Residue replacements in a minibinder against an archaeal glutaredoxin family protein

The target was a glutaredoxin family protein from a Candidatus Woesearchaeota archaeon.

Target sequence: MIAKKITVYGAVSCPWCVKLKDWLESKKVKFTYVDVAKPENQAKVVEMAQKSGQMGIPVTIIDDDEVIIGFDRDKITKLAGIN

Starting minibinder: QRRREREEKRNRLVSLLADNAERLHRAIRARRGGPDADQTEDMPAMYRNFREIDLRYFIEFISVLVARLSPDEAARFRRAIEEAERLLREIEQ

Computed backbone of the complex, before any changes:
């Protein structure tokens, strides 16, 4: 299994984001979490909008390439190689 | 007094941006053709609650998404973006 770079954009006040974060943790998957509510991350939020073409969260980006919108476990499992 | 006036302009700018971001979000979701809203949360509404929003990034966030719309759709947001930029200039000098 080749390790993937996984970045998740989300917020504490976002129920779907919390579910996604908890799910990845339960699978013991390594990922970076970008809190969109923090002022220091605002440039990254613009980048997320540019890459995903929309403004909803969570957004998962794998290997700086695949963009997954929402809590789509099936798609994240497939693209990130999670069992 | 002068600080109060600046704060009032900032509040108007935040509301303008948040209202248009919500409309933009709904328009983008409608084009995606489904009720997949249950998979995501509306981030523009969350901006109303952020204390230390850098409004330049908020304008850029909306502008990036408006640029992806058809010309007819984008035109509906152009006046709001122009007004937002004007308000920001007044706040910043």
């Amino acid at each position: 299994m080749i390790a993937k770079k996984i970045t998740v954009y989300g917020a504490v006040s976002c129920p779907w984001c919390v579910k996604l974060k908890d799910w990845l943790e339960s699978k013991k998957v390594k990922f970076t979490y970008v809190d969109v509510a923090k002022p220091e991350n605002q440039a990254k939020v613009v980048e997320m909008a540019q890459k995903s073409g929309q403004m909803g969260i969570p957004v998962t980006i794998i290997d700086d390439d695949e963009v997954i919108i929402g809590f789509d476990r099936d798609k994240i499992t497939k693209l990130a190689g999670i069992n | 007094q002068r600080r109060r006036e600046r704060e009032e302009k900032r509040n108007r700018l935040v509301s303008l941006l948040a209202d248009n971001a919500e409309r933009l979000h709904r328009a983008i979701r409608a084009r995606r053709g489904g009720p997949d809203a249950d998979q995501t949360e509306d981030m523009p509404a969350m901006y109303r609650n952020f204390r230390e929003i850098d409004l330049r990034y908020f304008i850029e966030f909306i502008s990036v998404l408006v640029a992806r719309l058809s010309p007819d759709e984008a035109a509906r947001f152009r006046r709001a973006i122009e007004e937002a930029e004007r308000l920001l200039r007044e706040i910043e000098q």

Nothing here was measured; the structures and the outcomes are all computed predictions.

1. The first variant carried His25Ile and Arg32Ile in the binder's first helix, and it was predicted to bind far worse than the starting design. His25 had rested against target Met55, and Arg32 against target Ile69. With isoleucines there, no reliable binding arrangement emerged. Making both side chains hydrophobic did not pay, even beside hydrophobic partners, and the start remained the working design.

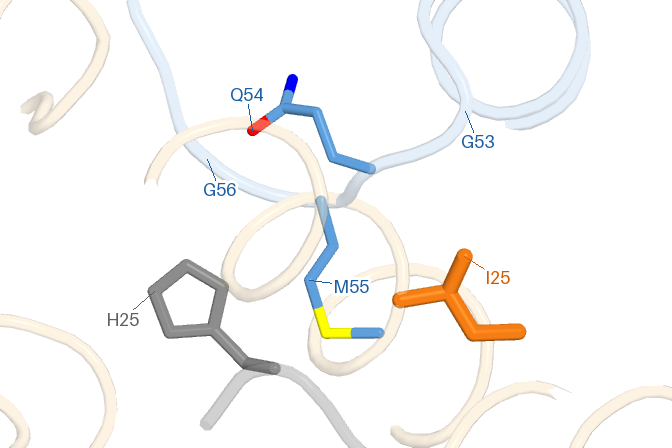
His25Ile overlaid on the earlier pose, with the old side chain gray, the new one orange, and target Gly53, Gln54, Met55 and Gly56 blue. These views use one predicted model apiece and draw its polar contacts as dashes; some don't hold up in repeat predictions, and the text doesn't count them.

2. Two loop replacements, Glu41Pro and Glu52Tyr, were predicted to destabilize the complex severely. Binder Glu41 had lain against target Cys14, Pro15 and Trp16 and shared a backbone hydrogen bond with target Ile57, while binder Glu52 had met target Pro39 and Gln42. The variant could not be placed with confidence. Proline restricts the backbone and lacks an amide hydrogen, so it may have upset the pairing with Ile57, though the tyrosine could also be responsible.

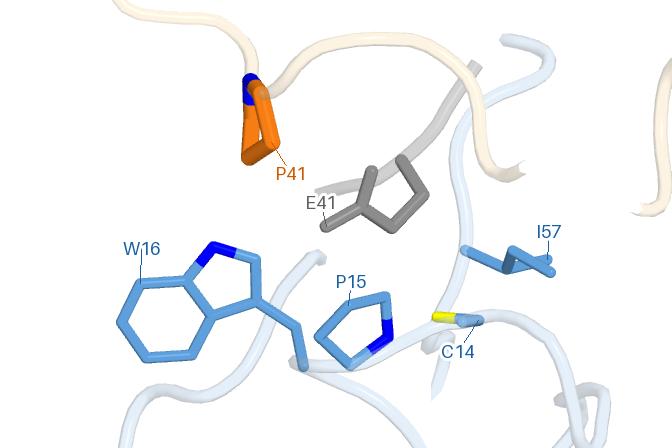
Glu41Pro overlaid on the earlier pose, beside target Cys14, Pro15, Trp16 and Ile57.

3. With Asp38Gln and Pro44Phe, predicted affinity was much lower. Binder Asp38, in a loop, had no stable partner, whereas Pro44 in the second helix had touched target Met55. A phenyl ring may not fit where the compact proline sat, but the variant gave no dependable complex in which to check this.

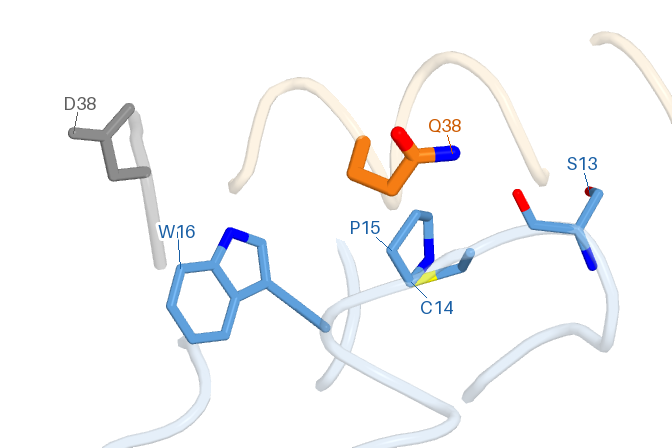
Asp38Gln overlaid on the earlier pose, near target Ser13, Cys14, Pro15 and Trp16.

4. Leu65Val, alone in the third helix, scored above the start and became the working design. Valine kept the leucine's contacts with target Ala49, Gly53, Gln54 and Met55. Binder Val64 gained a contact with target Ala49, while binder His25 and Glu52 eased away from target Met55 and Pro39, respectively. The shorter side chain may have let this helix settle more snugly against the target.

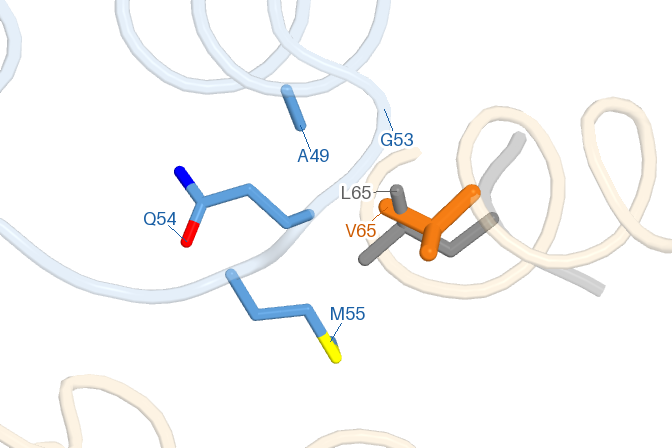
Leu65Val with target Ala49, Gly53, Gln54 and Met55.

5. Ile62Val together with Val65Ile scored far below the new working design. In the third helix, Ile62 had only grazed target Met55, and Val65 had covered target Ala49 and Gly53 through Met55. Afterwards the binder had no well-defined position. Extra bulk at 65 would fit the earlier preference for valine over leucine as an explanation, but trimming residue 62 may also have mattered.

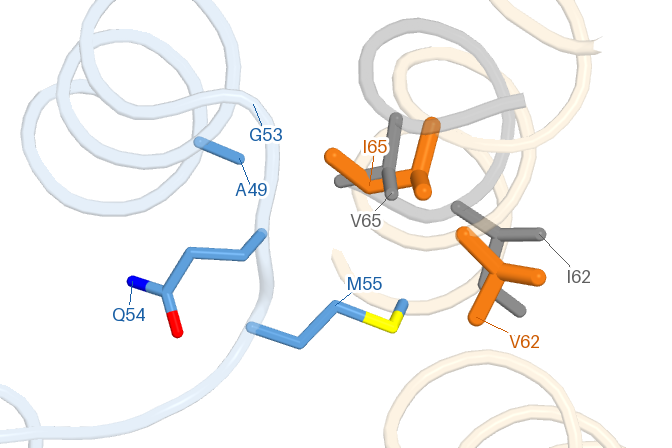
Val65Ile and Ile62Val with target Ala49, Gly53, Gln54 and Met55.

6. The variant with Ala21Glu and Asp38Glu was predicted to bind much worse. Binder Ala21, in the first helix, had sat at the edge of target Met55, and Asp38 still had no lasting contact. No trustworthy arrangement was found. A long, charged side chain next to a hydrophobic methionine seems the likelier problem, although it was not tested alone.

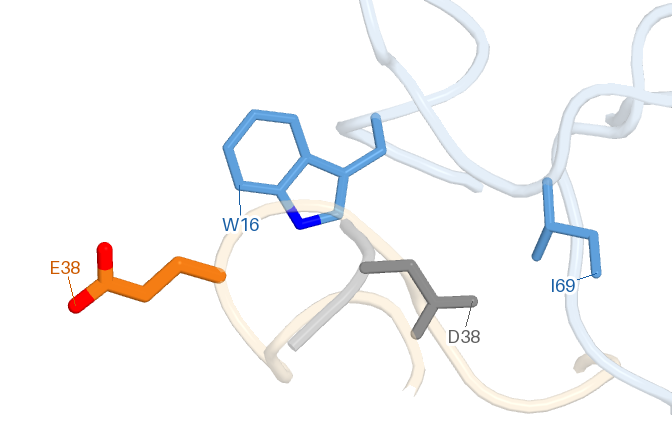
Asp38Glu overlaid on the earlier pose, near target Trp16 and Ile69.

7. His25Leu and Glu41Leu lowered predicted affinity sharply. Binder His25 had been brushing target Met55 and Gly56, and Glu41 had retained its backbone bond to target Ile57 and its place against Cys14, Pro15 and Trp16. The new contacts were too uncertain to read. Leucine can make the same backbone bonds as glutamate, which suggests that side-chain shape or polarity mattered at one or both positions.

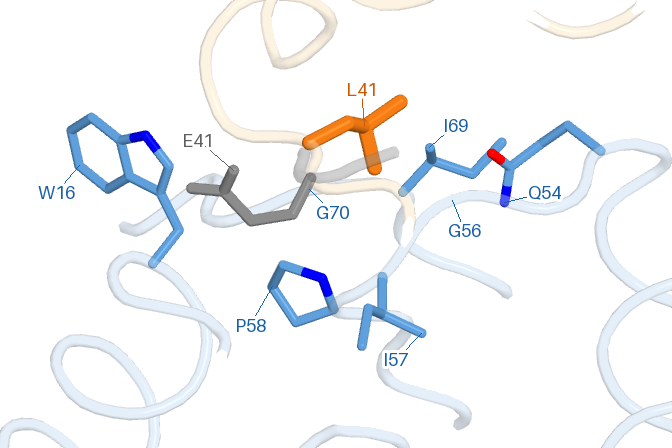
Glu41Leu with target residues including Trp16, Gly56, Ile57, Pro58 and Ile69.

8. Met46Ile and Tyr57Phe were predicted to stabilize the complex greatly, and both were carried forward. In the second helix, residue 46 stayed peripheral, skimming target Ala11 and Ile57 and now Ser13 too. In the third helix, the ring at binder position 57 kept target Gln42 and Val46 but exchanged Ala43 for Val45. Losing the hydroxyl plausibly suited this pair of nonpolar valines.

The changes spread further. Binder Met43 traded target Val45 for Met48 and gained a backbone-to-backbone hydrogen bond with target Met55, and binder His25 returned to that same methionine. Because the replacements came together, neither can take sole credit.

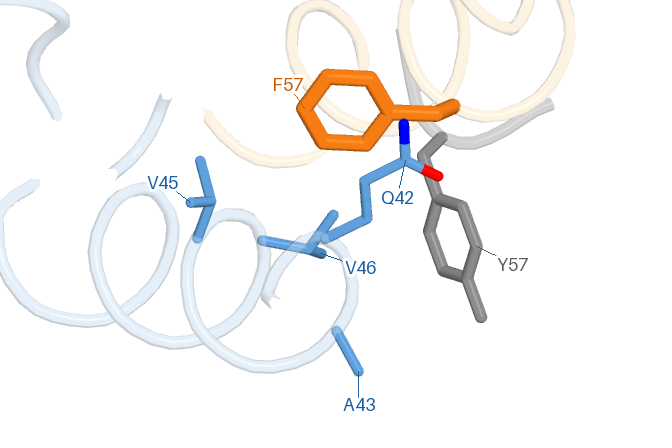
Tyr57Phe with target Gln42, Ala43, Val45 and Val46.

9. Next came Leu24Met and Met43Phe, which scored far below the working design. Residue 24 in the first helix still reached target Met55. Binder Met43, however, had nestled among target Val36, Met48, Met55, Gly56 and Ile57, and phenylalanine kept only a glancing contact with Met55, without the backbone bond. Binder His25, Val65 and Arg68 also lost their respective contacts with target Met55, Ala49 and Lys51. The rigid ring probably could not follow the flexible methionine into that space.

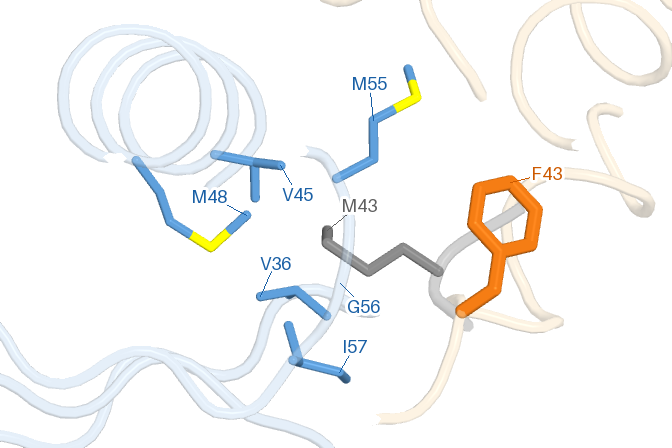
Met43Phe with target Val36, Val45, Met48, Met55, Gly56 and Ile57.

10. With His25Asn and Phe50Gln, predicted affinity was higher, and the pair joined the working design. Binder Asn25 stayed against target Met55 and added a hydrogen bond to its backbone. At binder loop position 50, the phenylalanine had leaned on target Ala37, and glutamine now hydrogen-bonded to that residue's backbone. Side-chain amides are good partners for exposed peptide groups, which may explain the gain, though their separate shares are unknown.

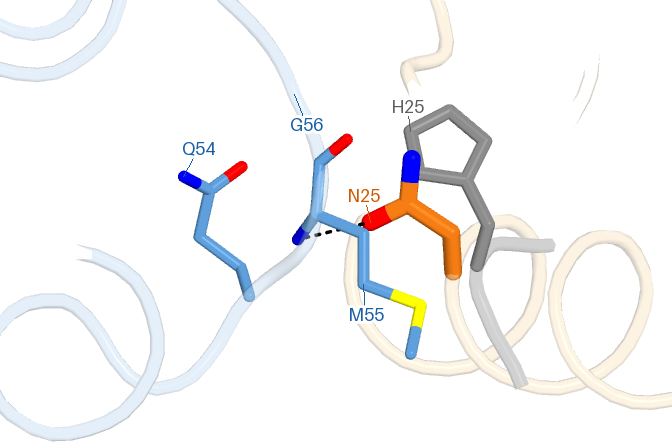
His25Asn with target Gln54, Met55 and Gly56.

11. The single replacement Asp54Val was predicted to destabilize the complex badly. This binder loop residue had by now only a faint contact with target Gln42, yet the variant had no convincing placement. The contacts do not explain so large a loss. Aspartate often supports turns and the starts of helices, so its role may have been within the binder itself.

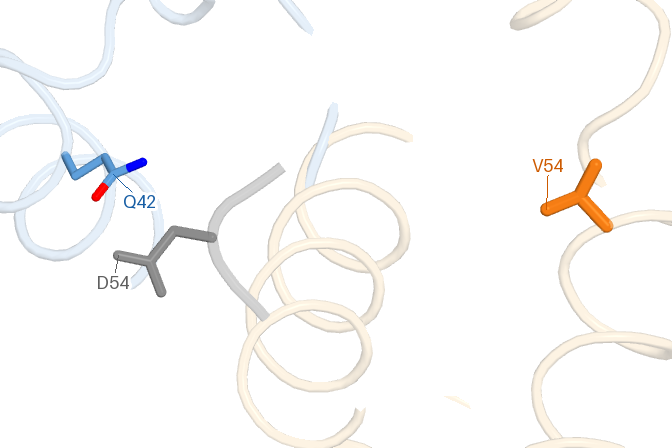
Asp54Val overlaid on the earlier pose, beside target Gln42.

12. Asp54Val was then paired with Phe61Leu, and the variant was predicted to bind far worse. Binder Phe61, in the third helix, had bridged target Val45, Ala49 and Met55, and no reliable complex remained. Since Asp54Val had been damaging by itself, this said little about leucine at 61.

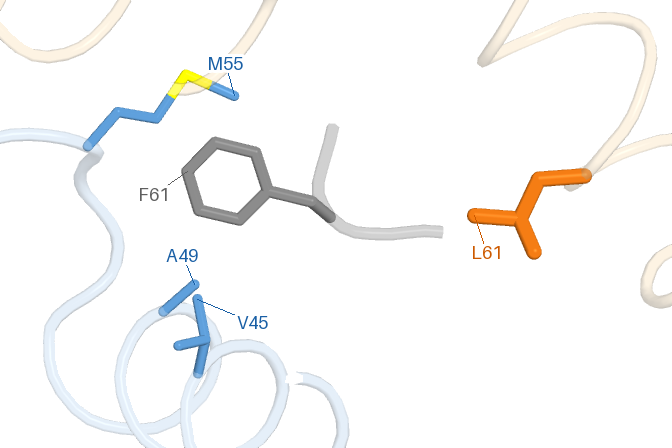
Phe61Leu overlaid on the earlier pose, with target Val45, Ala49 and Met55.

13. Ala21Val with Phe61Met gave a much lower predicted affinity. Binder Ala21 now lay directly against target Met55, which Phe61 also touched, and the variant's position was unresolved. Valine may have crowded the target methionine, or the flexible chain at 61 may have been a poor substitute for a broad, flat ring.

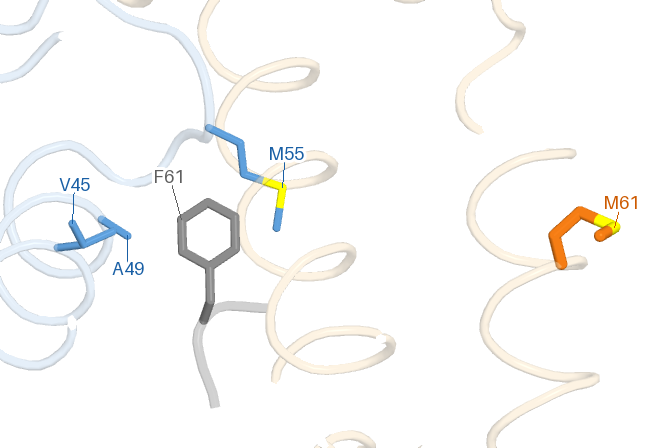
Phe61Met overlaid on the earlier pose, with target Val45, Ala49 and Met55.

14. Phe61Gln and Arg68Glu scored far below the working design. Binder Arg68, further along the third helix, had hydrogen-bonded to the backbone of target Gln50 and Lys51 and rested on Gly53. The variant yielded no credible pose. Glutamate cannot donate such bonds, and glutamine at 61 would bring a polar group to a hydrophobic patch, so either could account for the loss.

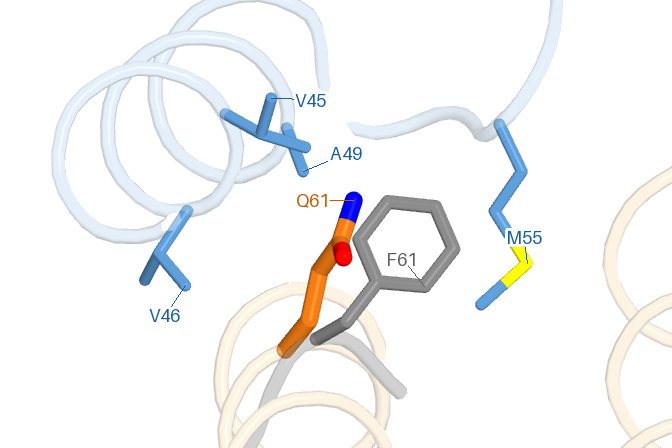
Phe61Gln overlaid on the earlier pose, with target Val45, Val46, Ala49 and Met55.

15. Phe61Lys and Ile62Thr were predicted to weaken binding greatly. Both original binder residues had helped enclose target Met55, and no firm arrangement survived their replacement. A charge and a hydroxyl presumably suited that nonpolar enclosure poorly.

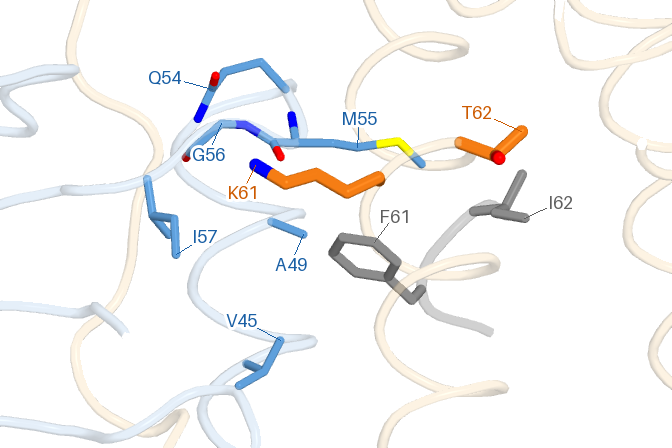
Phe61Lys and Ile62Thr overlaid on the earlier pose, with target residues including Val45, Ala49 and Met55.

16. For Asp38Met with Asp54Ala, predicted affinity was far lower. These binder loop aspartates had made only marginal contact with target Trp16 and Gln42, respectively, which does not explain why the variant could not be confidently placed. The result agreed with a structural role for Asp54, without excluding one for Asp38.

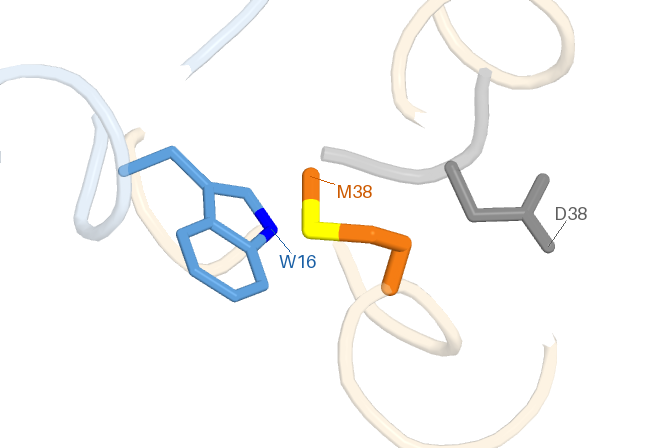
Asp38Met overlaid on the earlier pose, beside target Trp16.

17. Arg32Tyr, alone in the first helix, was predicted to bind much worse. The arginine had lain against target Ile69, whereas tyrosine found no consistent partner. Binder Met43, Ile62 and Val64 also lost their respective contacts with target Gly56, Met55 and Val46. Arginine's long, flexible chain may have reached a surface that the ring could not, helping to seat the rest of the binder.

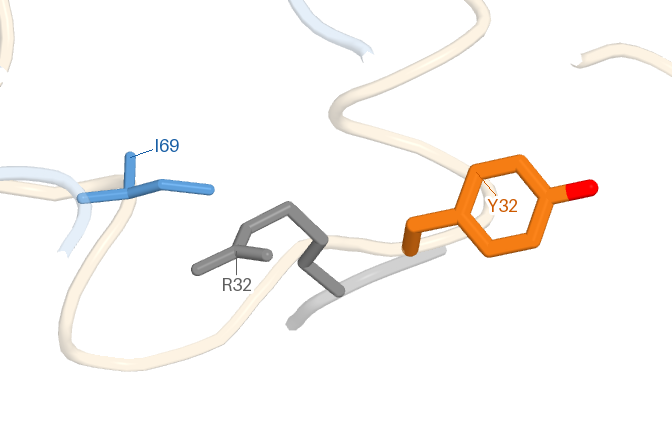
Arg32Tyr with target Ile69.

The best design overall was therefore variant 10, carrying His25Asn, Met46Ile, Phe50Gln, Tyr57Phe and Leu65Val. It was predicted to bind far better than the start, with a confidently modelled interface.

Final sequence: QRRREREEKRNRLVSLLADNAERLNRAIRARRGGPDADQTEDMPAIYRNQREIDLRFFIEFISVVVARLSPDEAARFRRAIEEAERLLREIEQ

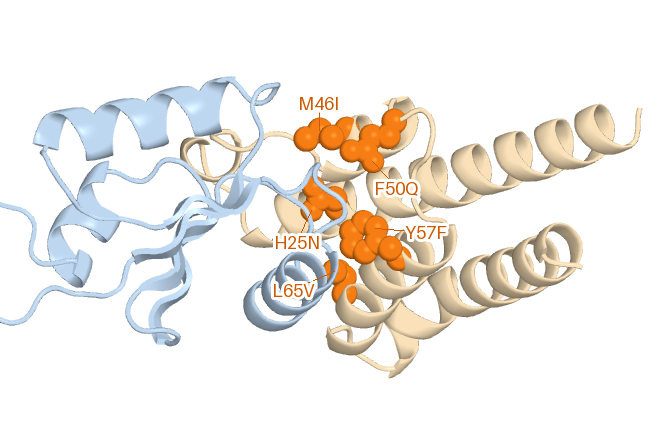
The whole final complex, with the target pale blue, the binder pale orange and the side chains that differ from the start as orange spheres.

Taken together, the predictions favored a binder that surrounds target Met55 with closely fitted, mostly nonpolar side chains, here Ala21, Leu24, Met43, Pro44, Phe61, Ile62 and Val65. They preferred valine to leucine at 65, and the best design had a flexible methionine at 43 and phenylalanines at 57 and 61 facing the target helix that bears Val45, Val46 and Ala49. Around this core they favored hydrogen bonds to the target's backbone, from the binder's main chain at Gln39, Glu41 and Met43, and from the side chains of binder Asn25, Tyr47, Gln50 and Arg68.

The clearest things to avoid, each tested alone, were tyrosine in place of binder Arg32 and valine in place of Asp54. Paired replacements also argued, less directly, against extra bulk at binder positions 21, 43 and 44, aliphatic residues at 25, proline or leucine at 41, loss of the ring at 61, and a negative charge at 68.